Target, a bacterial SGNH/GDSL hydrolase family protein: MQEPTRETIEWCNFRWQDAPDRMRRRVLLIGDSIVAGYHPVVVEELEGVVNVDMLATSKAIDDPAIIKETRYVMEGYRHAIVHFNNGLHGWHLDDEGYRQGLREYVRVLRDLAGDARLIWASSTPISAAGDMGKLCEERNPRVVARNRMAAEIMREAGIPIDDLYGLVVGRADLRSEDSYHYVEKGRRVQGQAVAEVIRRTLGDIAD

Starting binder, a 112-residue nanobody: EVQLVESGGGLVQAGGSLRLSCVASGIDLDDYSSAWYRQPPGNERDWVATIGPDFKDYADSVKGRFTVSRDNAKNTLYLQMNSLEPEDTATYYCWDNLEQIWGQGTLVTVSS

Backbone model:
């Protein structure tokens, strides 16, 4: 069995909103530090509607640990919707490696999620160091390529896309100075958009 | 082949209105985000508006005057521009986020 390629520091964060509640429906957000940034806004926007759980992880899409983490966050709970992303980690992967890893993850996620509705969120742009008005010449094209591959996979799988890249790419004022993350205004824009997609999808689900 | 074709530009007096269209072929607009950008003479392209499946957003300079919309049956993106000002003079471009492509542009000139 191959050892996964990992970053110097790997991390994950699990959150179950109102963990004892068995009455209100639950939704799950899966992603990395971007999801961690906007998750509180989604919780706020959907207060009284659903509990919003979260897995935020640094794992590359081909790391076996992401499967274990995904199973763990779902264990003991039933989620009506799983909103998921992975694309800003695992830079060791070439395009084919990312494509194969994501295709496999989608297959496994379907098995784990049962009849939950799945929604893919596109990965967000990477800004140039020192200039949030420009995109990173080295890494942002890789994000674009990954989003294109993901869109193909999701179309084949019948999974709708929440285009978070398109939501924020024209808005330099939302970006923080660290090239990847968002200021409070940006996190609110993202969280409100995600909450709206979830609210609409809940409306399509009977009961 | 993926193509975006803009139309509807022209000369208009300040205070007037125009509606721009962008017809897409080779992709379906309804699954992803599309945007309008503009390039004033001698300047960089500036973001104007974005429409996605579940959201619309606008640059501060056009809020309340411009409306982006989409007709999925015609695979067409629209930009309704009201209360036009000379500062709105630019070549307007349609942009598709998924394929990262631009249209050829349509010129809007607002005279005083």
């Amino acid at each position: 069995m191959q050892e996964p390629t990992r970053e110097t520091i790997e991390w994950c964060n699990f959150r179950w909103q109102d963990a004892p509640d068995r009455m209100r429906r639950r939704v799950l957000l899966i992603g990395d530090s971007i999801v961690a940034g906007y998750h509180p806004v989604v919780v706020e926007e959907l207060e009284g509607v659903v509990n919003v759980d979260m897995l935020a992880t640094s794992k590359a899409i081909d790391d076996p640990a992401i499967i274990k983490e995904t199973r763990y966050v779902m264990e003991g709970y039933r989620h009506a919707i799983v909103h998921f992303n992975n694309g800003l980690h695992g830079w060791h992967l070439d395009d084919e490696g990312y494509r194969q890893g994501l295709r496999e993850y989608v297959r496994v996620l379907r098995d784990l999620a049962g009849d939950a509705r799945l929604i893919w969120a596109s990965s967000t742009p990477i800004s140039a160091a020192g200039d949030m008005g420009k995109l990173c010449e080295e890494r942002n094209p890789r994000v674009v390529a990954r989003n294109r591959m993901a869109a193909e996979i999701m179309r084949e799988a019948g999974i709708p896309i929440d285009d978070l890249y398109g939501l924020v790419v024209g808005r330099a004022d939302l970006r923080s100075e660290d090239s990847y993350h968002y200021v409070e205004k940006g996190r609110r824009v993202q969280g409100q958009a995600v909450a709206e997609v979830i609210r609409r999808t809940l409306g399509d689900i009977a009961d | 082949e993926v193509q975006l074709v803009e139309s509807g530009g022209g000369l208009v007096q300040a205070g007037g209105s125009l509606r721009l269209s962008c017809v897409a072929s080779g992709i379906d607009l309804d699954d992803y985000s599309s945007a309008w950008y503009r390039q004033p003479p001698g300047n960089e392209r500036d973001w104007v508006a974005t429409i996605g499946p579940d959201f619309k957003d606008y640059a501060d300079s056009v809020k309340g005057r411009f409306t982006v919309s989409r007709d999925n049956a015609k695979n067409t993106l629209y930009l309704q521009m009201n209360s036009l000002e000379p500062e709105d003079t630019a070549t307007y471009y349609c942009w598709d986020n998924l394929e990262q492509i631009w249209g050829q542009g349509t010129l809007v000139t607002v005279s005083s």

The site ran across helical and loop surfaces of the target. In the starting model, the binder's CDR1 sat on target Ile161 and Asp163, CDR2 reached Leu167, Arg171, Val197 and Arg200, and CDR3 lay against Val144, Arg148, Ala151 and the stretch from Asp163 to Gly166. Numbering is sequential along each chain and follows no antibody scheme.

All structures and binding outcomes here were computed, and none was measured. Each step was applied to the best design so far, called the baseline, and compared with it.

## Step 1: position 54

The predicted outcome of p.Asp54Phe for engagement of the target was a large improvement. In CDR2, Asp54 had rested against target Val197 and Arg200, forming a salt bridge with the arginine. Phe54 gave up that bridge, kept Val197 and reached target Ile161 and Asp162, while binder Asn97 lost contact with target Gly166.

An exposed salt bridge often contributes little, because water solvates both partners well. Covering the nonpolar valine and isoleucine with a ring was probably worth more. The edit entered the baseline.

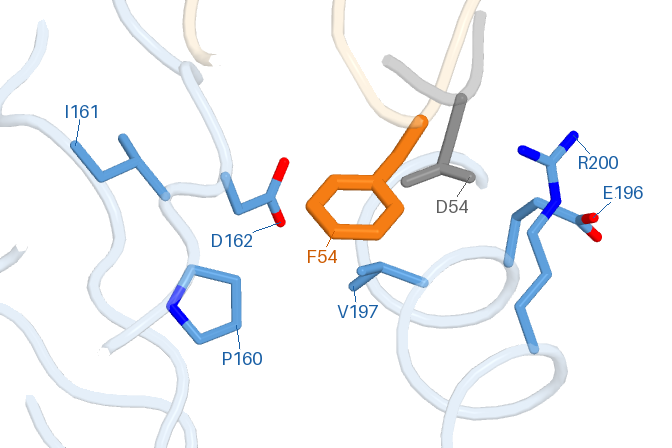
The p.Asp54Phe edit near target Ile161, Asp162, Val197 and Arg200, with the old side chain in gray, the new one in orange and target residues in blue. These views use one predicted model apiece and draw its polar contacts as dashes; only those that persist from model to model count as bonds in the text.

## Step 2: position 100

Set against the baseline, the p.Gln100Phe variant was predicted to bind far worse. Gln100, in CDR3, had leaned on target Val144. A ring beside a valine sounds reasonable, but the variant could not be placed reliably on the target, so there were no new contacts to interpret. Phenylalanine may have been too bulky or rigid here, though that is a guess. Gln100 stayed.

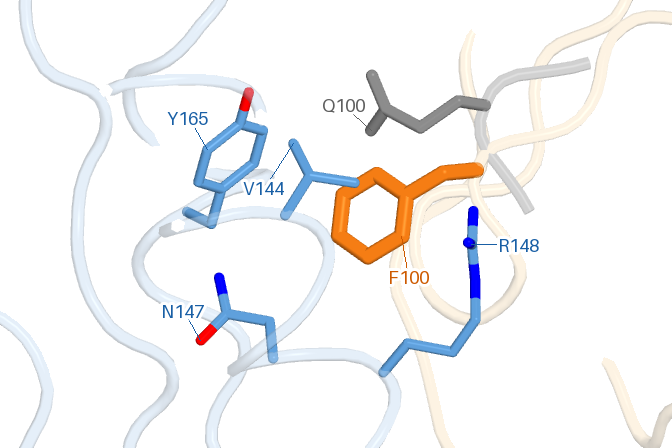
The p.Gln100Phe edit near target Val144, Asn147, Arg148 and Tyr165.

## Step 3: positions 31, 32, 33 and 52

Carrying p.Asp31Glu, p.Tyr32Phe, p.Ser33Ala and p.Gly52Leu, the binder was expected to attach more firmly. In CDR1, the longer Glu31 kept the salt bridge to target Arg155 and added a hydrogen bond to the backbone of Ile161. Phe32 retained the tyrosine's contacts with target Ile161 and Asp163 and also touched Ala151. Ala33 lost the serine's side-chain hydrogen bond to target Asp163, kept the backbone one and sat against Gly166. In CDR2, Leu52 settled on target Asp163 and Leu167, where glycine had made no consistent contact.

Elsewhere, binder Tyr37 gained a hydrogen bond to the backbone of target Val169, Phe55 reached target Gln192, and Trp47 left target Gly170. Phe54 shifted from target Ile161 and Asp162 toward Arg200. A closer overall fit plausibly explained the gain, but no single edit could be credited. All four were carried forward.

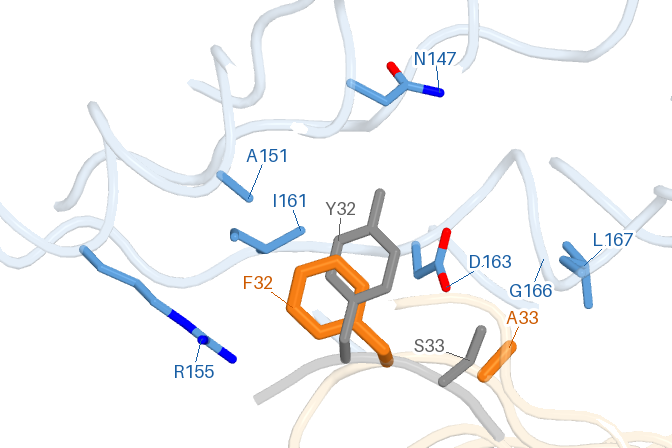
The p.Tyr32Phe and p.Ser33Ala edits near target Ala151, Ile161, Asp163 and Gly166.

## Step 4: position 54

The short version for p.Phe54Gln was that predicted binding got worse. Phe54 had covered target Val197 and Arg200. Gln54 touched Glu196 and Arg200 but left the valine, and binder Tyr37 lost its backbone hydrogen bond to the target. As with the original aspartate, a smaller polar side chain seemed a poor substitute for a broad ring over Val197. Phe54 was retained.

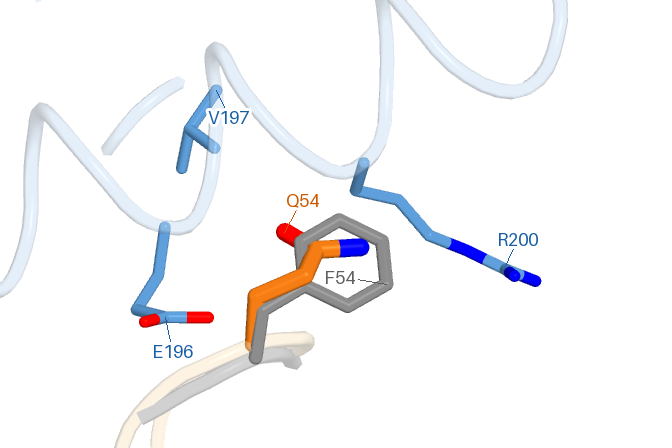
The p.Phe54Gln edit near target Glu196, Val197 and Arg200.

## Step 5: position 55

For target engagement, the computed result of p.Phe55Leu was a loss. This CDR2 phenylalanine had spanned target Leu167, Gln192 and Ala193. Leucine kept Leu167 and Ala193 but fell short of Gln192. Binder Trp47 regained target Gly170, while the Tyr37 hydrogen bond disappeared. Being hydrophobic was apparently not enough here, and the ring's reach and flat shape probably mattered too. The baseline was unchanged.

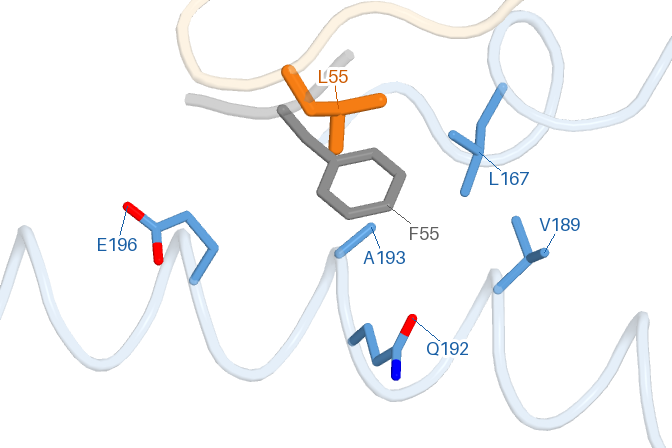
The p.Phe55Leu edit near target Leu167, Gln192 and Ala193.

## Step 6: positions 50, 55, 97 and 98

Compared with the baseline, the variant with p.Thr50Lys, p.Phe55Tyr, p.Asn97Thr and p.Leu98Met had far inferior predicted binding. In CDR2, Thr50 had only grazed target Gly166 and Leu167, whereas Lys50 hydrogen-bonded to their backbones and that of Val169. Tyr55 held target Leu167 and Ala193 but missed Gln192. In CDR3, Thr97 stayed on target Tyr165 and Gly166 but lost the asparagine's hydrogen bond to Asp163. Met98 kept a backbone hydrogen bond to target Arg148 and added packing on Arg148 and Ala151. The salt bridge from binder Asp60 to target Lys185 also broke.

New contacts evidently did not guarantee a gain. Burying the lysine's charge or losing the bond to Asp163 could have been costly, but this step could not separate the causes. None of the edits was kept.

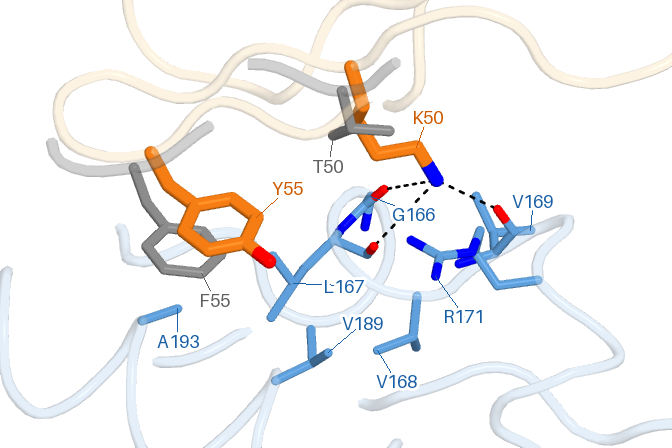
The p.Phe55Tyr and p.Thr50Lys edits near target Gly166, Leu167, Val169 and Ala193.

## Step 7: position 32

With p.Phe32Glu, the binder was predicted to hold the target less firmly. Glu32 formed a salt bridge with target Arg155 but abandoned the ring's packing on Ala151, Ile161 and Asp163. Binder Ala33 picked up contact with Asp163, while binder Tyr37 and Trp95 both let go of target Val169. The charge pair apparently could not repay the lost nonpolar cover, and an acid near target Asp163 may have added to the cost. Phe32 remained.

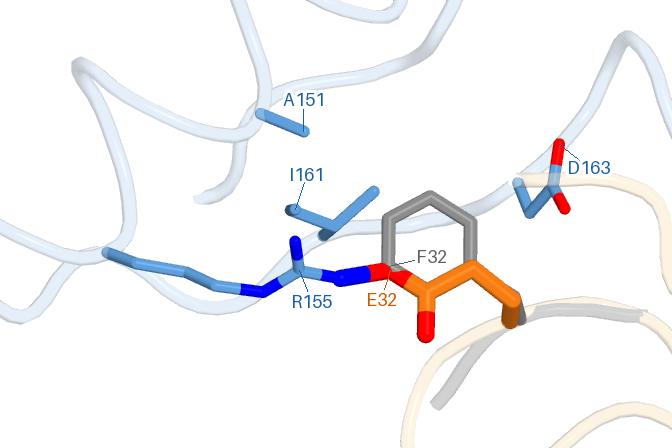
The p.Phe32Glu edit near target Ala151, Arg155, Ile161 and Asp163.

## Step 8: position 98

In short, p.Leu98Glu was predicted to improve binding. In the baseline, Leu98 had engaged the target through a backbone hydrogen bond to Arg148. Glu98 traded this for a salt bridge with Arg155, and binder Trp95 lost contact with target Val169.

The new partner was the same arginine that Glu32 had reached in step 7. The probable difference was the price: the leucine side chain had been doing little, whereas Phe32 had been well packed. The edit joined the baseline.

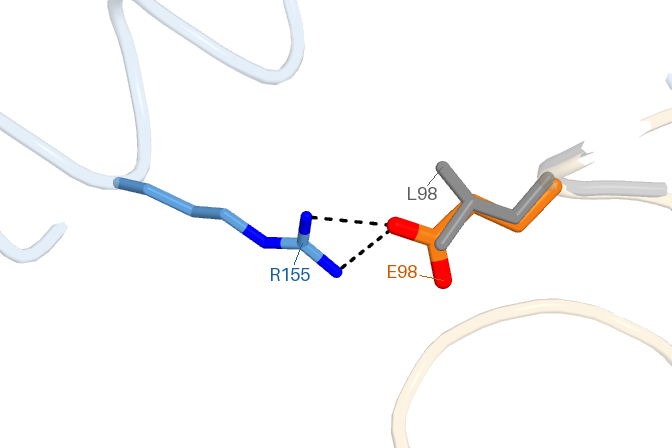
The p.Leu98Glu edit with target Arg155.

## Step 9: position 33

The modelled effect of p.Ala33Ser on engagement was essentially no change. Restoring serine brought back the side-chain hydrogen bond and packing with target Asp163, while the backbone bond and the Gly166 contact persisted. The extra bond may only have offset the cost of stripping water from the hydroxyl. This also suggested that alanine had not driven the gain in step 3, although the background now differed. Ala33 stayed.

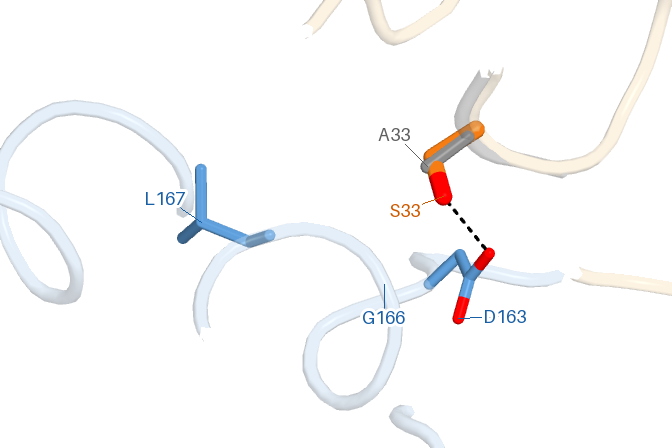
The p.Ala33Ser edit near target Asp163, Gly166 and Leu167.

## Step 10: position 55

Next to the baseline, the p.Phe55Tyr variant was practically indistinguishable in predicted binding. Tyr55 preserved the packing on target Leu167, Gln192 and Ala193 and added a hydrogen bond to Gln192. Taken with the leucine result, this pointed to the ring as the useful part. It also made tyrosine an unlikely sole cause of the drop in step 6. Phe55 was kept.

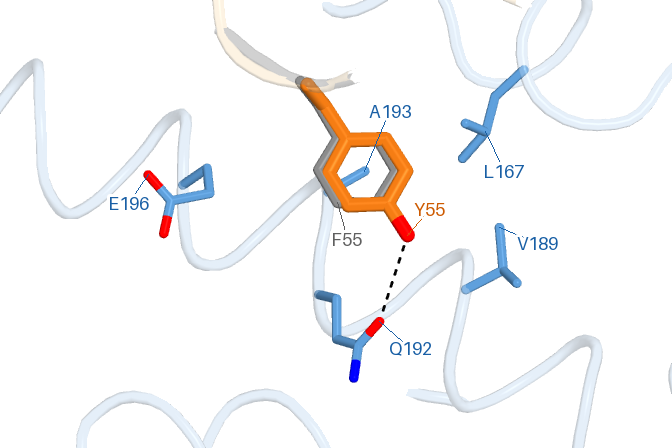
The p.Phe55Tyr edit near target Leu167, Gln192 and Ala193.

## Step 11: positions 31, 52, 97 and 99

Bearing p.Glu31Asp, p.Leu52Asp, p.Asn97Asp and p.Glu99Gln, the binder was expected to attach far less firmly. No trustworthy bound arrangement emerged, so only the old contacts offered clues. Glu31 had engaged target Arg155 and Ile161, Leu52 had covered Asp163 and Leu167, Asn97 had hydrogen-bonded to Asp163 beside Tyr165 and Gly166, and Glu99 had just brushed Arg148.

Aspartates at 52 and 97 would both put negative charge beside target Asp163. Repulsion was therefore a plausible cause, though no edit was tested alone. The set was discarded.

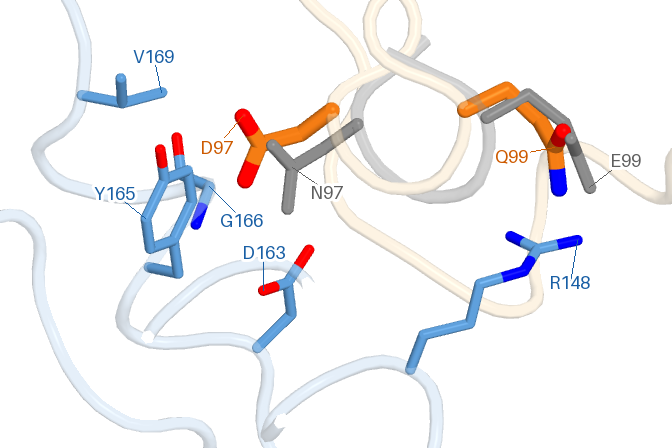
The p.Asn97Asp and p.Glu99Gln edits, laid onto the earlier design's pose, near target Arg148, Asp163, Tyr165 and Gly166.

## Step 12: position 32

The upshot of p.Phe32Lys was that modelled binding became much worse. Lys32 lost the packing on target Ala151, Ile161 and Asp163 and brought a positive charge close to Arg155. Binder Glu31 lost its hold on target Ile161, and the Tyr37 hydrogen bond went too. Binder Ala33 and Trp95 gained contacts with target Asp163 and Val169, respectively.

Both charges had now fared poorly here, which suggested that losing the ring was the shared problem, with repulsion probably making lysine worse. Phe32 remained.

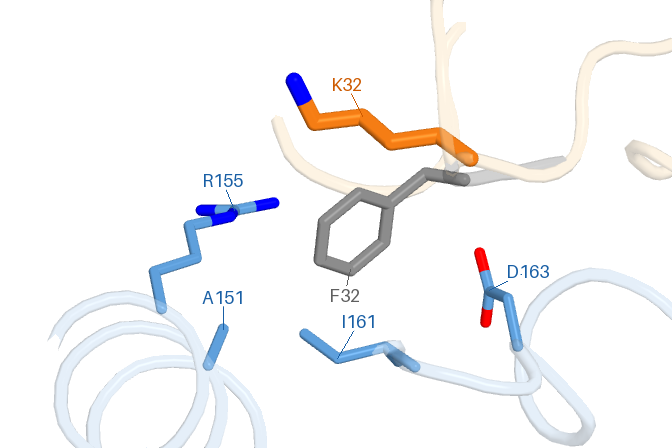
The p.Phe32Lys edit near target Ala151, Arg155, Ile161 and Asp163.

## Step 13: position 54

The predicted outcome of p.Phe54Trp was no appreciable change in engagement. Trp54 kept target Val197 and Arg200 and extended to Glu196. There was room for the larger ring, but its extra surface met a charged residue, which may explain the lack of benefit. The baseline kept Phe54.

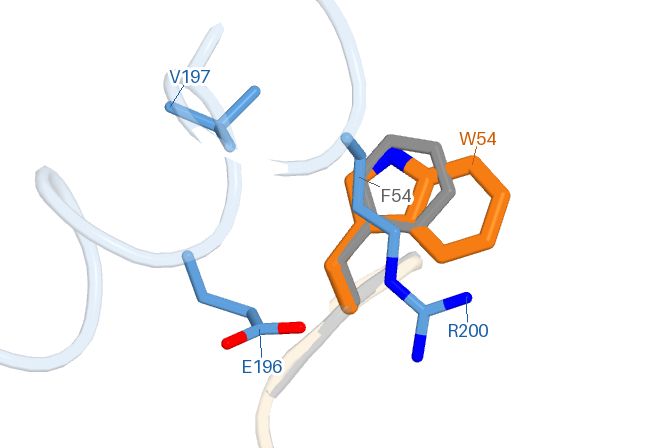
The p.Phe54Trp edit near target Glu196, Val197 and Arg200.

## Step 14: position 54

Against the baseline, the p.Phe54Tyr variant showed about the same computed binding. Like tryptophan, Tyr54 added target Glu196 to the existing Val197 and Arg200 contacts. With the three aromatics performing alike, and aspartate and glutamine behind phenylalanine, the preference seemed to be for a ring over Val197. Phe54 stayed.

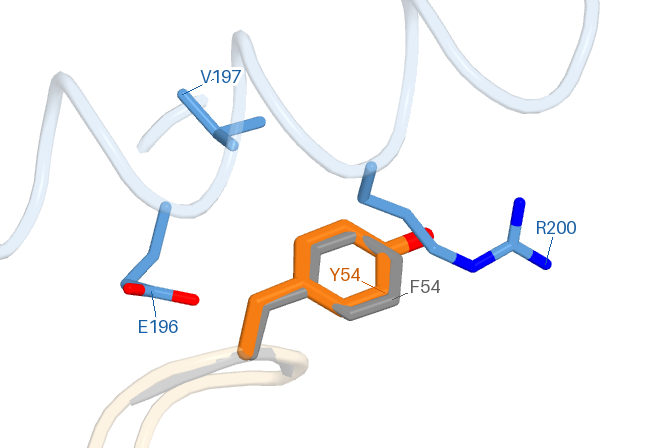
The p.Phe54Tyr edit near target Glu196, Val197 and Arg200.

## Step 15: position 52

Carrying p.Leu52Arg, the binder was predicted to attach less firmly. Leu52 had rested on target Asp163 and Leu167. Arg52 kept Leu167, formed a salt bridge with Asp162 and hydrogen-bonded to the backbone of Asp163. Further away, binder Tyr37 lost its bond to target Val169, and binder Asp60 its bridge to target Lys185. Fitting the long, charged side chain may have shifted the binder enough to outweigh the local gains. Leu52 was retained.

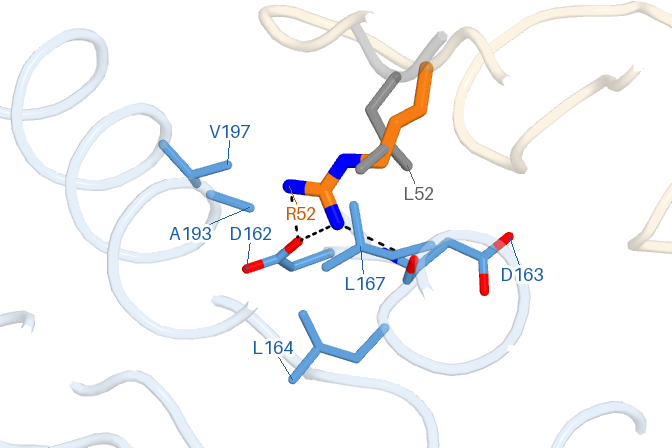
The p.Leu52Arg edit near target Asp162, Asp163 and Leu167.

## The resulting design and what the target wants

The best design was the baseline from step 8, carrying p.Asp31Glu, p.Tyr32Phe, p.Ser33Ala, p.Gly52Leu, p.Asp54Phe and p.Leu98Glu. Its interface was modelled with confidence, and its predicted binding was far better than the starting binder's.

Final sequence: EVQLVESGGGLVQAGGSLRLSCVASGIDLDEFASAWYRQPPGNERDWVATILPFFKDYADSVKGRFTVSRDNAKNTLYLQMNSLEPEDTATYYCWDNEEQIWGQGTLVTVSS

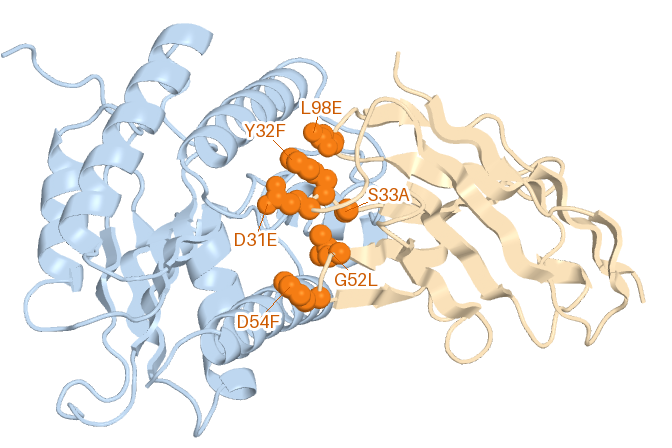
The whole final complex, with the target in pale blue, the binder in pale orange and side chains that differ from the start as orange spheres.

The predictions favored aromatic rings at three binder positions: 32 over target Ala151 and Ile161, 54 over Val197 and Arg200, and 55 across Leu167, Gln192 and Ala193. Phenylalanine sufficed at each. Leucine suited position 52, and either alanine or serine served at 33.

Around that core, the favored design paired binder Glu31 and Glu98 with target Arg155, with the clearer evidence for Glu98, and kept binder Asn97 bonded to target Asp163. Binder Tyr37, Asp57 and Asp60 supported the interface at target Val169, Arg171 and Lys185, though none was edited directly.

The predictions argued against charge at 32, small polar residues at 54, leucine at 55, arginine at 52 and phenylalanine at 100. Less certainly, they also disfavored extra acids beside target Asp163. Overall, they favored securing the packing first and adding salt bridges only where no well-packed side chain had to be given up.